Lessons from a minibinder against a CAP domain

A histidine on a helix of the target lies close to a short exposed strand, and together they form one part of the binding site. Loops bearing aromatic and polar side chains, and a helical face of mostly small residues, supply the rest. The target is a CAP domain-containing protein from Rhodoferax sp. AJA081-3, possibly just one domain of it.

Target sequence: MTLINQARASSQTCGGVIYPAVAAVAWNSQLFDAAAGHSADMATQNYFSHTSLDGRTAGQRITAAGYSWTAYGENIAAGQSSTTSVMAGWMASAGHCSNIMNSNFTGVAVACVSNSSSAYNRYWTMNLGRQ

Starting binder, 70 residues: QRLRELIRDILYYLANAFGYPLGEYMRRYLNFLAEEIYGNPEIFRGFLEMVENRTKEAFEEFLDKFFRIE

Folding the sequences together gives this model.
Amino acid sequence: MTLINQARASSQTCGGVIYPAVAAVAWNSQLFDAAAGHSADMATQNYFSHTSLDGRTAGQRITAAGYSWTAYGENIAAGQSSTTSVMAGWMASAGHCSNIMNSNFTGVAVACVSNSSSAYNRYWTMNLGRQ
Amino acid sequence: QRLRELIRDILYYLANAFGYPLGEYMRRYLNFLAEEIYGNPEIFRGFLEMVENRTKEAFEEFLDKFFRIE
Repeated sequence: MTLINQARASSQTCGGVIYPAVAAVAWNSQLFDAAAGHSADMATQNYFSHTSLDGRTAGQRITAAGYSWTAYGENIAAGQSSTTSVMAGWMASAGHCSNIMNSNFTGVAVACVSNSSSAYNRYWTMNLGRQ
Repeated sequence: QRLRELIRDILYYLANAFGYPLGEYMRRYLNFLAEEIYGNPEIFRGFLEMVENRTKEAFEEFLDKFFRIE
């Protein structure tokens, strides 16, 4: 949470585009349930994709968790060993940085699930939303 | 250790050479990756294979194998 709101509190350049500082987002437990479920699914079934193996999108996973969104975003990553590493990687990528800096979102959660038998060990999901 | 710094410097050089902007977050990210490469023998071997080939494709394949973002 702190790293996300630290980034949002200042102007950021995402892939050459300047985003002004935006309002803080609040942790949301329904967004967390969706994020943790997707990370667990990727880790246990050994795949890396925004689309679940059952065909669901991030929006469908978030709805299934009980969050009635008007907008949503998702960033995923695999292999990074810490929240500081994954956050730096997301901020260094234009599309992921723009999700984090999007003023339409009011809620966020991040989850990580580990599986030493999987290809990347750690699977990170950030879900952002607006109700 | 000098090896950590060498890994980091190689990552900076290759990223810059292949057109990745070296902003503050990119530098932080590459510093973290250098620590991961140093501390994990399997990743370190993959890094050495990547450096030996030295193409943009090898660089991107190495990152995709160990550190994916989507």

The binder lays its second helix across the target's helical face and pairs its C-terminal strand with the target's Ile76 and Ala78. All structures and effects on binding here are computational judgments of a modelled interface, and none is measured. Each step edits the binder and is compared with the working design, the best one so far.

Step 1. The edits are F32A/N53K/K65R/F66Y. Binder Phe32 rests against target Thr84, Ser85 and Ala88, Lys65 and Phe66 brush target Tyr120, and Asn53 makes no lasting contact. According to the prediction, the variant binds better, and it becomes the working design. Ala32 reaches only Ser85, while binder Glu36 gains a hydrogen bond to that serine and settles against target Gln80 and Ser81. Removing the ring may give the glutamate room, though no edit can be credited alone.

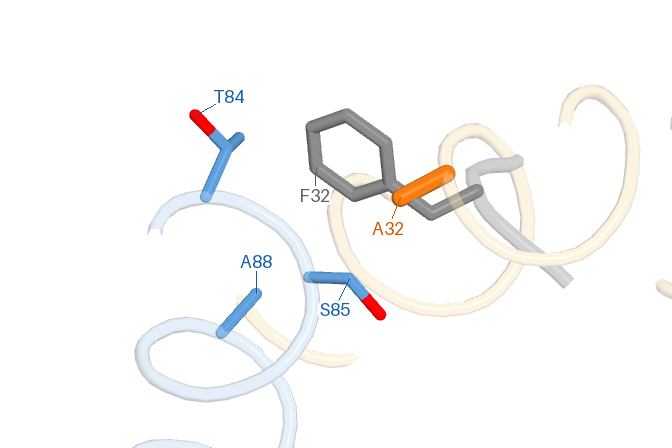
F32A near target Thr84, Ser85 and Ala88, with the old side chain gray, the new one orange and target residues blue. Throughout, dashed lines are the polar contacts of just the one model drawn; the text goes by what most predictions agree on, which may be fewer bonds.

Step 2. In R28M/L33M/R68K/E70T, binder Arg28 and Leu33 only graze the target. Arg68 lies against target Phe48 and Tyr120 and hydrogen-bonds to the latter, while Glu70 meets target Phe48 and Ile76. The set is expected to weaken binding greatly and is dropped. The variant cannot be placed reliably on the target. Lysine lacks arginine's flat guanidinium group and threonine lacks glutamate's reach, so the strand edits are plausible causes.

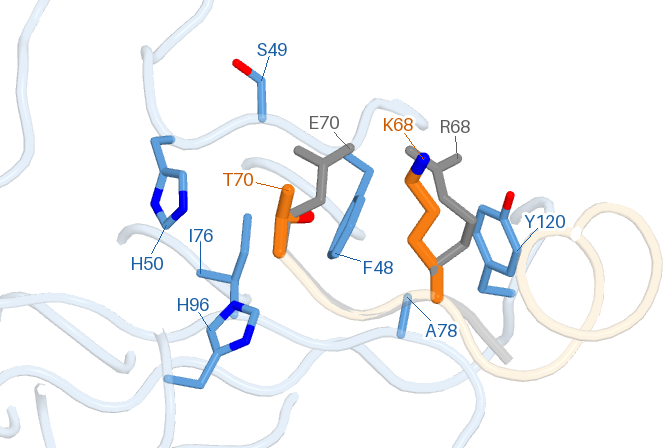
E70T and R68K with target Phe48, His50, Ile76, Ala78, His96 and Tyr120.

Step 3. Y25L/Y66L replaces two binder tyrosines. Tyr25 covers target Ala88, Met91 and Ala92, and Tyr66 skims target Ala78, Gly79 and Tyr120. The variant shows much reduced binding in the model and is set aside. No dependable binding arrangement emerges. A broad ring may cover the shallow helical face better than leucine does, but either edit could be responsible.

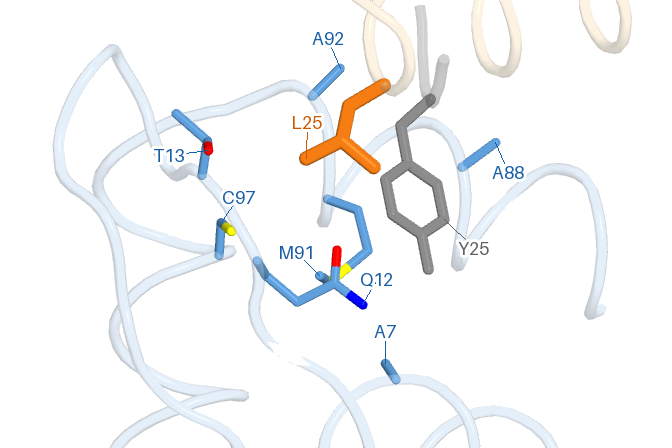
Y25L with target residues including Ala88, Met91 and Ala92.

Step 4. R28I/Y29S/R68H/I69D again alters binder Arg28 and Arg68. It also replaces Tyr29, which hydrogen-bonds to target Gln80 and covers Ser85, Ala88 and Gly89, and Ile69, which nestles against target Gly89 and His96. These edits may render the binder far less potent at binding, as computed, and are discarded. Its position on the target becomes uncertain. Glycine leaves a hollow for a partner to fill, and serine and aspartate probably make poor substitutes for the ring and the nonpolar chain there.

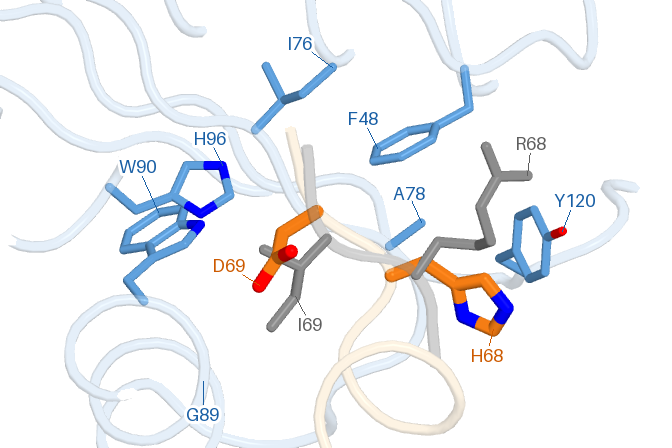
R68H and I69D with target Phe48, Ala78, Gly89, His96 and Tyr120.

Step 5. M26G/R28M/D64K/Y66F changes binder Met26, which touches target Ala92, and Asp64, whose backbone hydrogen-bonds to target Tyr120, along with the peripheral Arg28 and Tyr66. According to the prediction, the variant binds worse, so the working design stands. Gly26 hardly reaches Ala92, while Lys64 keeps the backbone bond. Glycine removes a nonpolar contact and tends to destabilize helices, either of which could contribute.

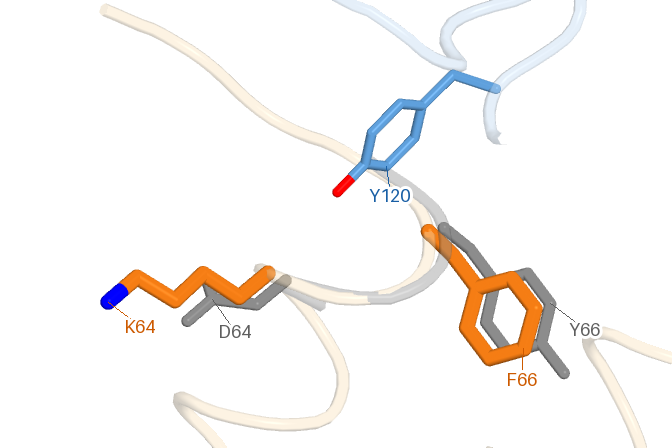
Y66F and D64K near target Tyr120.

Step 6. E36K/E70N replaces two binder glutamates. Glu36 hydrogen-bonds to target Ser81 and Ser85, and Glu70 lies along the target strand, its backbone bonding to Ile76, His50 and His96. The pair is expected to weaken binding sharply and is rejected. The model finds no convincing placement. Lysine cannot accept hydrogen bonds from serines as a carboxylate can, and asparagine is shorter and uncharged, so both edits are suspects.

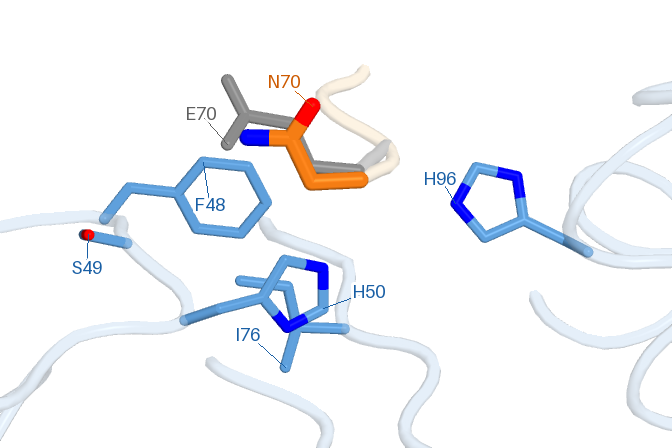
E70N with target Phe48, His50, Ile76 and His96.

Step 7. R4A changes an arginine in the binder's first helix that has no persistent contact with the target. The variant shows improved predicted binding, and the edit is carried forward. Ala4 makes no steady contact either, so the interface does not explain the gain. Alanine suits helices, and an effect through the binder's fold is possible.

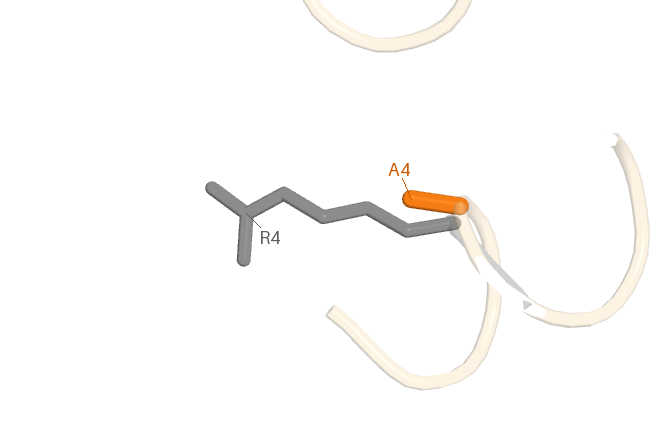
R4A, with no target residue close enough to be drawn.

Step 8. L63F/D64E edits neighbours in the binder's fourth helix. Leu63 stays clear of the target, and Asp64 bonds to target Tyr120 through its backbone. In the model, the pair renders the binder far more potent at binding, and both edits join the working design. Their own contacts are unchanged, but binder Glu36 adds a hydrogen bond to target Ser82, and Arg68 regains its bond to Tyr120. Better internal packing or a steadier helix might position these groups, though the two edits cannot be separated.

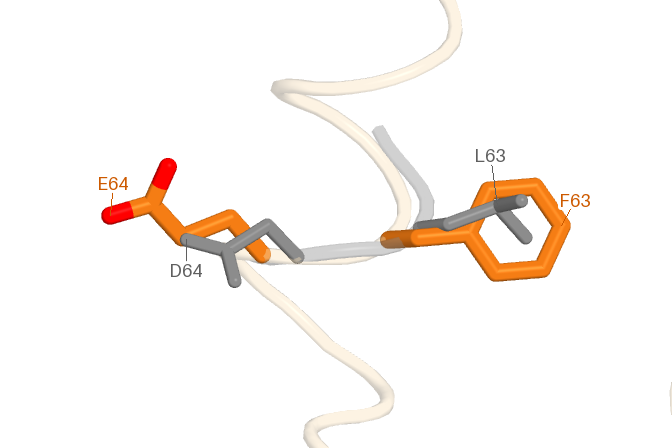
D64E and L63F, with no target residue near enough to appear.

Step 9. Y25F/Y66F removes the hydroxyls from binder Tyr25, on the target's helical face, and Tyr66, at the edge of the interface. According to the prediction, the variant binds worse, and it is not kept. Phe25 retains target Met91 and Ala92 but trades Ala88 for Gln12, while Phe66 makes the same faint contacts as before. The shift of Phe25 may matter, although Y66F also features in the loss at step 5.

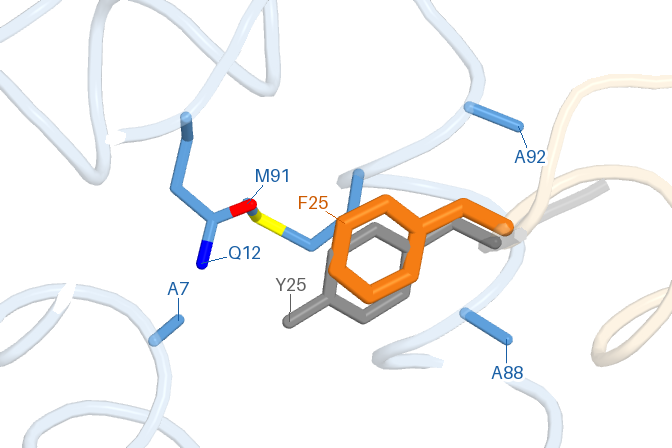
Y25F with target Ala7, Gln12, Ala88, Met91 and Ala92.

Step 10. E36D/E64D/R65K/E70D makes four conservative swaps. Binder Glu36 now bonds to target Ser81, Ser82 and Ser85, Glu64 and Arg65 sit by target Tyr120, and Glu70 meets target Phe48 and Ile76. The set is expected to weaken binding severely and is dropped. Asp36 holds Ser81 but loses Gln80, Ser82 and Ser85, whereas Asp70 keeps its contacts and also leans on target His50. Shorter reach at position 36 is a likely contributor, though the reversals at 64 and 65 may count too.

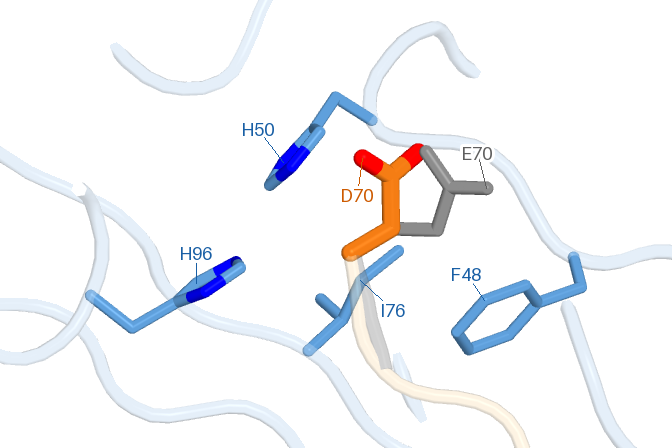
E70D with target Phe48, His50, Ile76 and His96.

Step 11. E36F puts an aromatic ring in place of the binder glutamate that engages the target's serine cluster. The variant shows greatly reduced computed binding and is discarded. Phe36 touches Ser81 without any hydrogen bond, and binder Phe67 loses its contact with target Gln80. This polar patch apparently needs a hydrogen-bond acceptor, although the ring's bulk could also interfere.

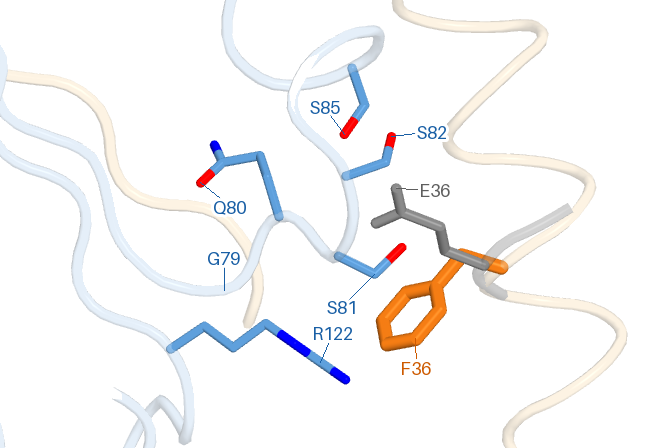
E36F with target Gln80, Ser81, Ser82 and Ser85.

Step 12. Y25R/I69F replaces binder Tyr25, over target Ala88, Met91 and Ala92, and Ile69, against target Gly89 and His96. The prediction is that these edits leave the binder far less potent at binding, so neither is adopted. No trustworthy complex results. Arginine brings charge to a nonpolar patch, and phenylalanine may be too large for the hollow, but either could be the cause.

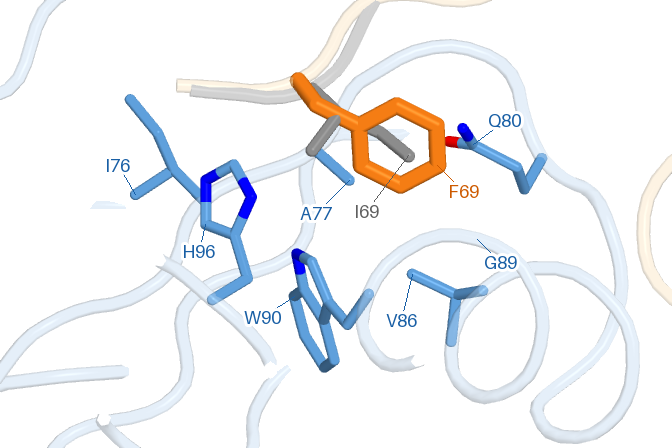
I69F with target residues including Ile76, Gly89, Trp90 and His96.

Step 13. E36A trims binder Glu36, the partner of the target serines, to a methyl group. According to the prediction, the variant binds far worse, and the glutamate stays. Ala36 only grazes target Ser81, and binder Phe67 again loses target Gln80. Since small and large nonpolar replacements both fare badly, the missing carboxylate is a likelier explanation than crowding.

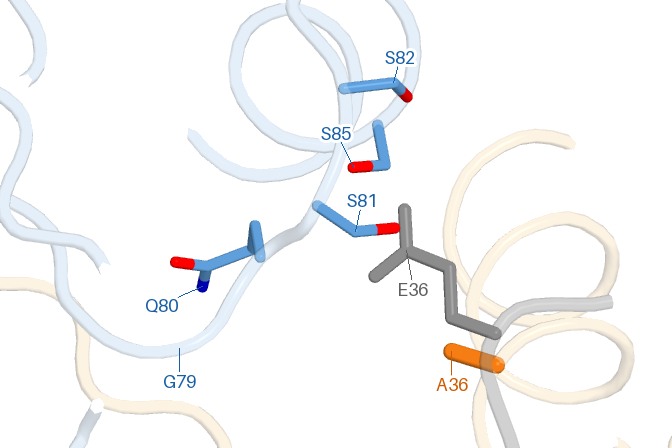
E36A with target Gln80, Ser81, Ser82 and Ser85.

Step 14. Y25V/F67E removes two binder rings, Tyr25 from the target's helical face and Phe67 from target Gly79 and Gln80. The pair is expected to weaken binding greatly and is set aside. The model cannot settle where the variant sits. Valine is small and a poor helix former, and glutamate lacks a flat face to lay on the loop, so both may contribute.

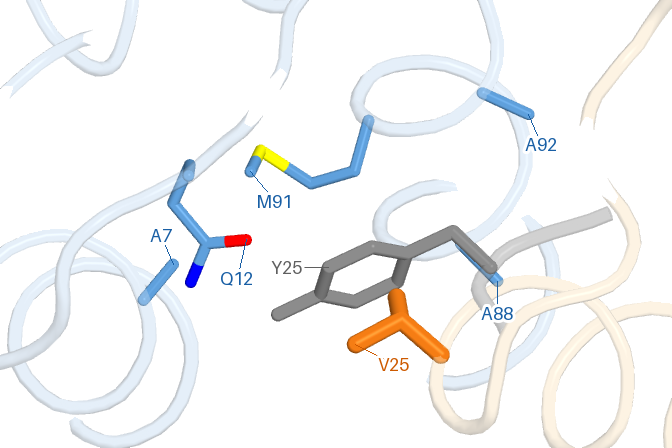
Y25V, with the variant laid onto the earlier design's pose, near target Ala88, Met91 and Ala92.

Step 15. R68Y replaces the binder arginine that contacts target Phe48 and Tyr120 and hydrogen-bonds with Ala78, Gln80 and Tyr120. The variant shows much reduced predicted binding and is rejected. Tyr68 keeps the aromatic contacts and the backbone pairing with Ala78, but the bonds to Gln80 and Tyr120 disappear, as does that of binder Glu36 to target Ser82. Arginine's combination of reach, flatness and hydrogen bonding seems to matter, consistent with the lysine and histidine variants.

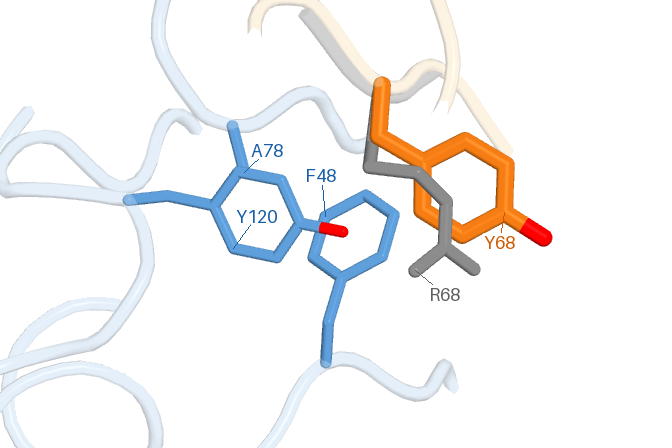
R68Y with target Phe48, Ala78 and Tyr120.

Step 16. L33V shortens binder Leu33, which lightly touches target Gln80 and Ser85. As modelled, the edit renders the binder far less potent at binding, and it is not kept. Val33 has no steady contact, binder Tyr29 loses target Ser85, and binder Glu36 loses target Gln80 and Ser82. Leucine probably supports these neighbours, a role that may depend on its particular shape.

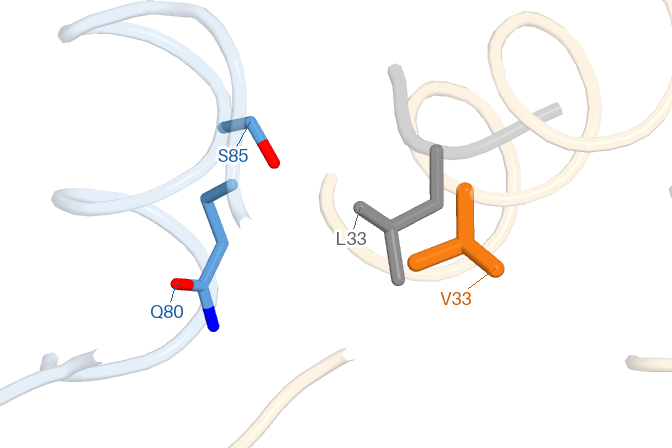
L33V with target Gln80 and Ser85.

The best design is the one from step 8, carrying R4A/F32A/N53K/L63F/D64E/K65R/F66Y. It is predicted to bind far better than the start, with a confidently modelled interface.

Final sequence: QRLAELIRDILYYLANAFGYPLGEYMRRYLNALAEEIYGNPEIFRGFLEMVEKRTKEAFEEFFERYFRIE

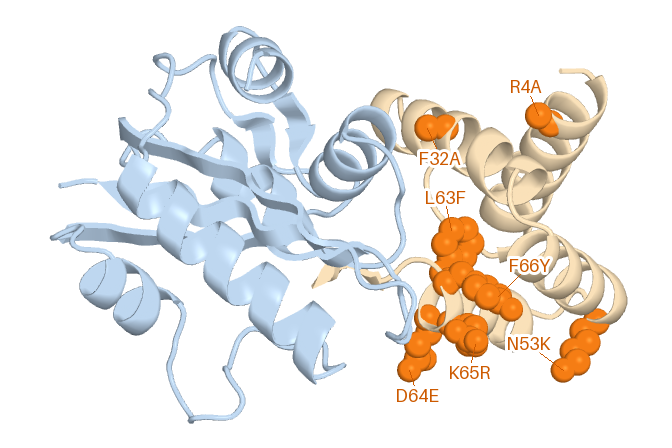
The whole final complex, with the target pale blue, the binder pale orange and side chains that differ from the start as orange spheres.

The predictions favor a binder with glutamate at position 36 to reach the target's serine cluster, arginine at 68 against target Phe48 and Tyr120, and leucine at 33 to support the surrounding contacts. Single edits back these three choices.

On the weaker evidence of combined edits, they favor binder Tyr25, Met26 and Tyr29 over the target's helical face, Phe67 on its Gly79 and Gln80, Ile69 beside its Gly89 and His96, and Glu70 on a strand paired with the target's own. Position 32 can be small, and changes with little direct contact, such as R4A and the pair L63F/D64E, can help. The predictions argue against shortening the Glu36 side chain or removing its carboxylate, placing charge on the nonpolar patches, and assuming that a lightly touching residue is free to change.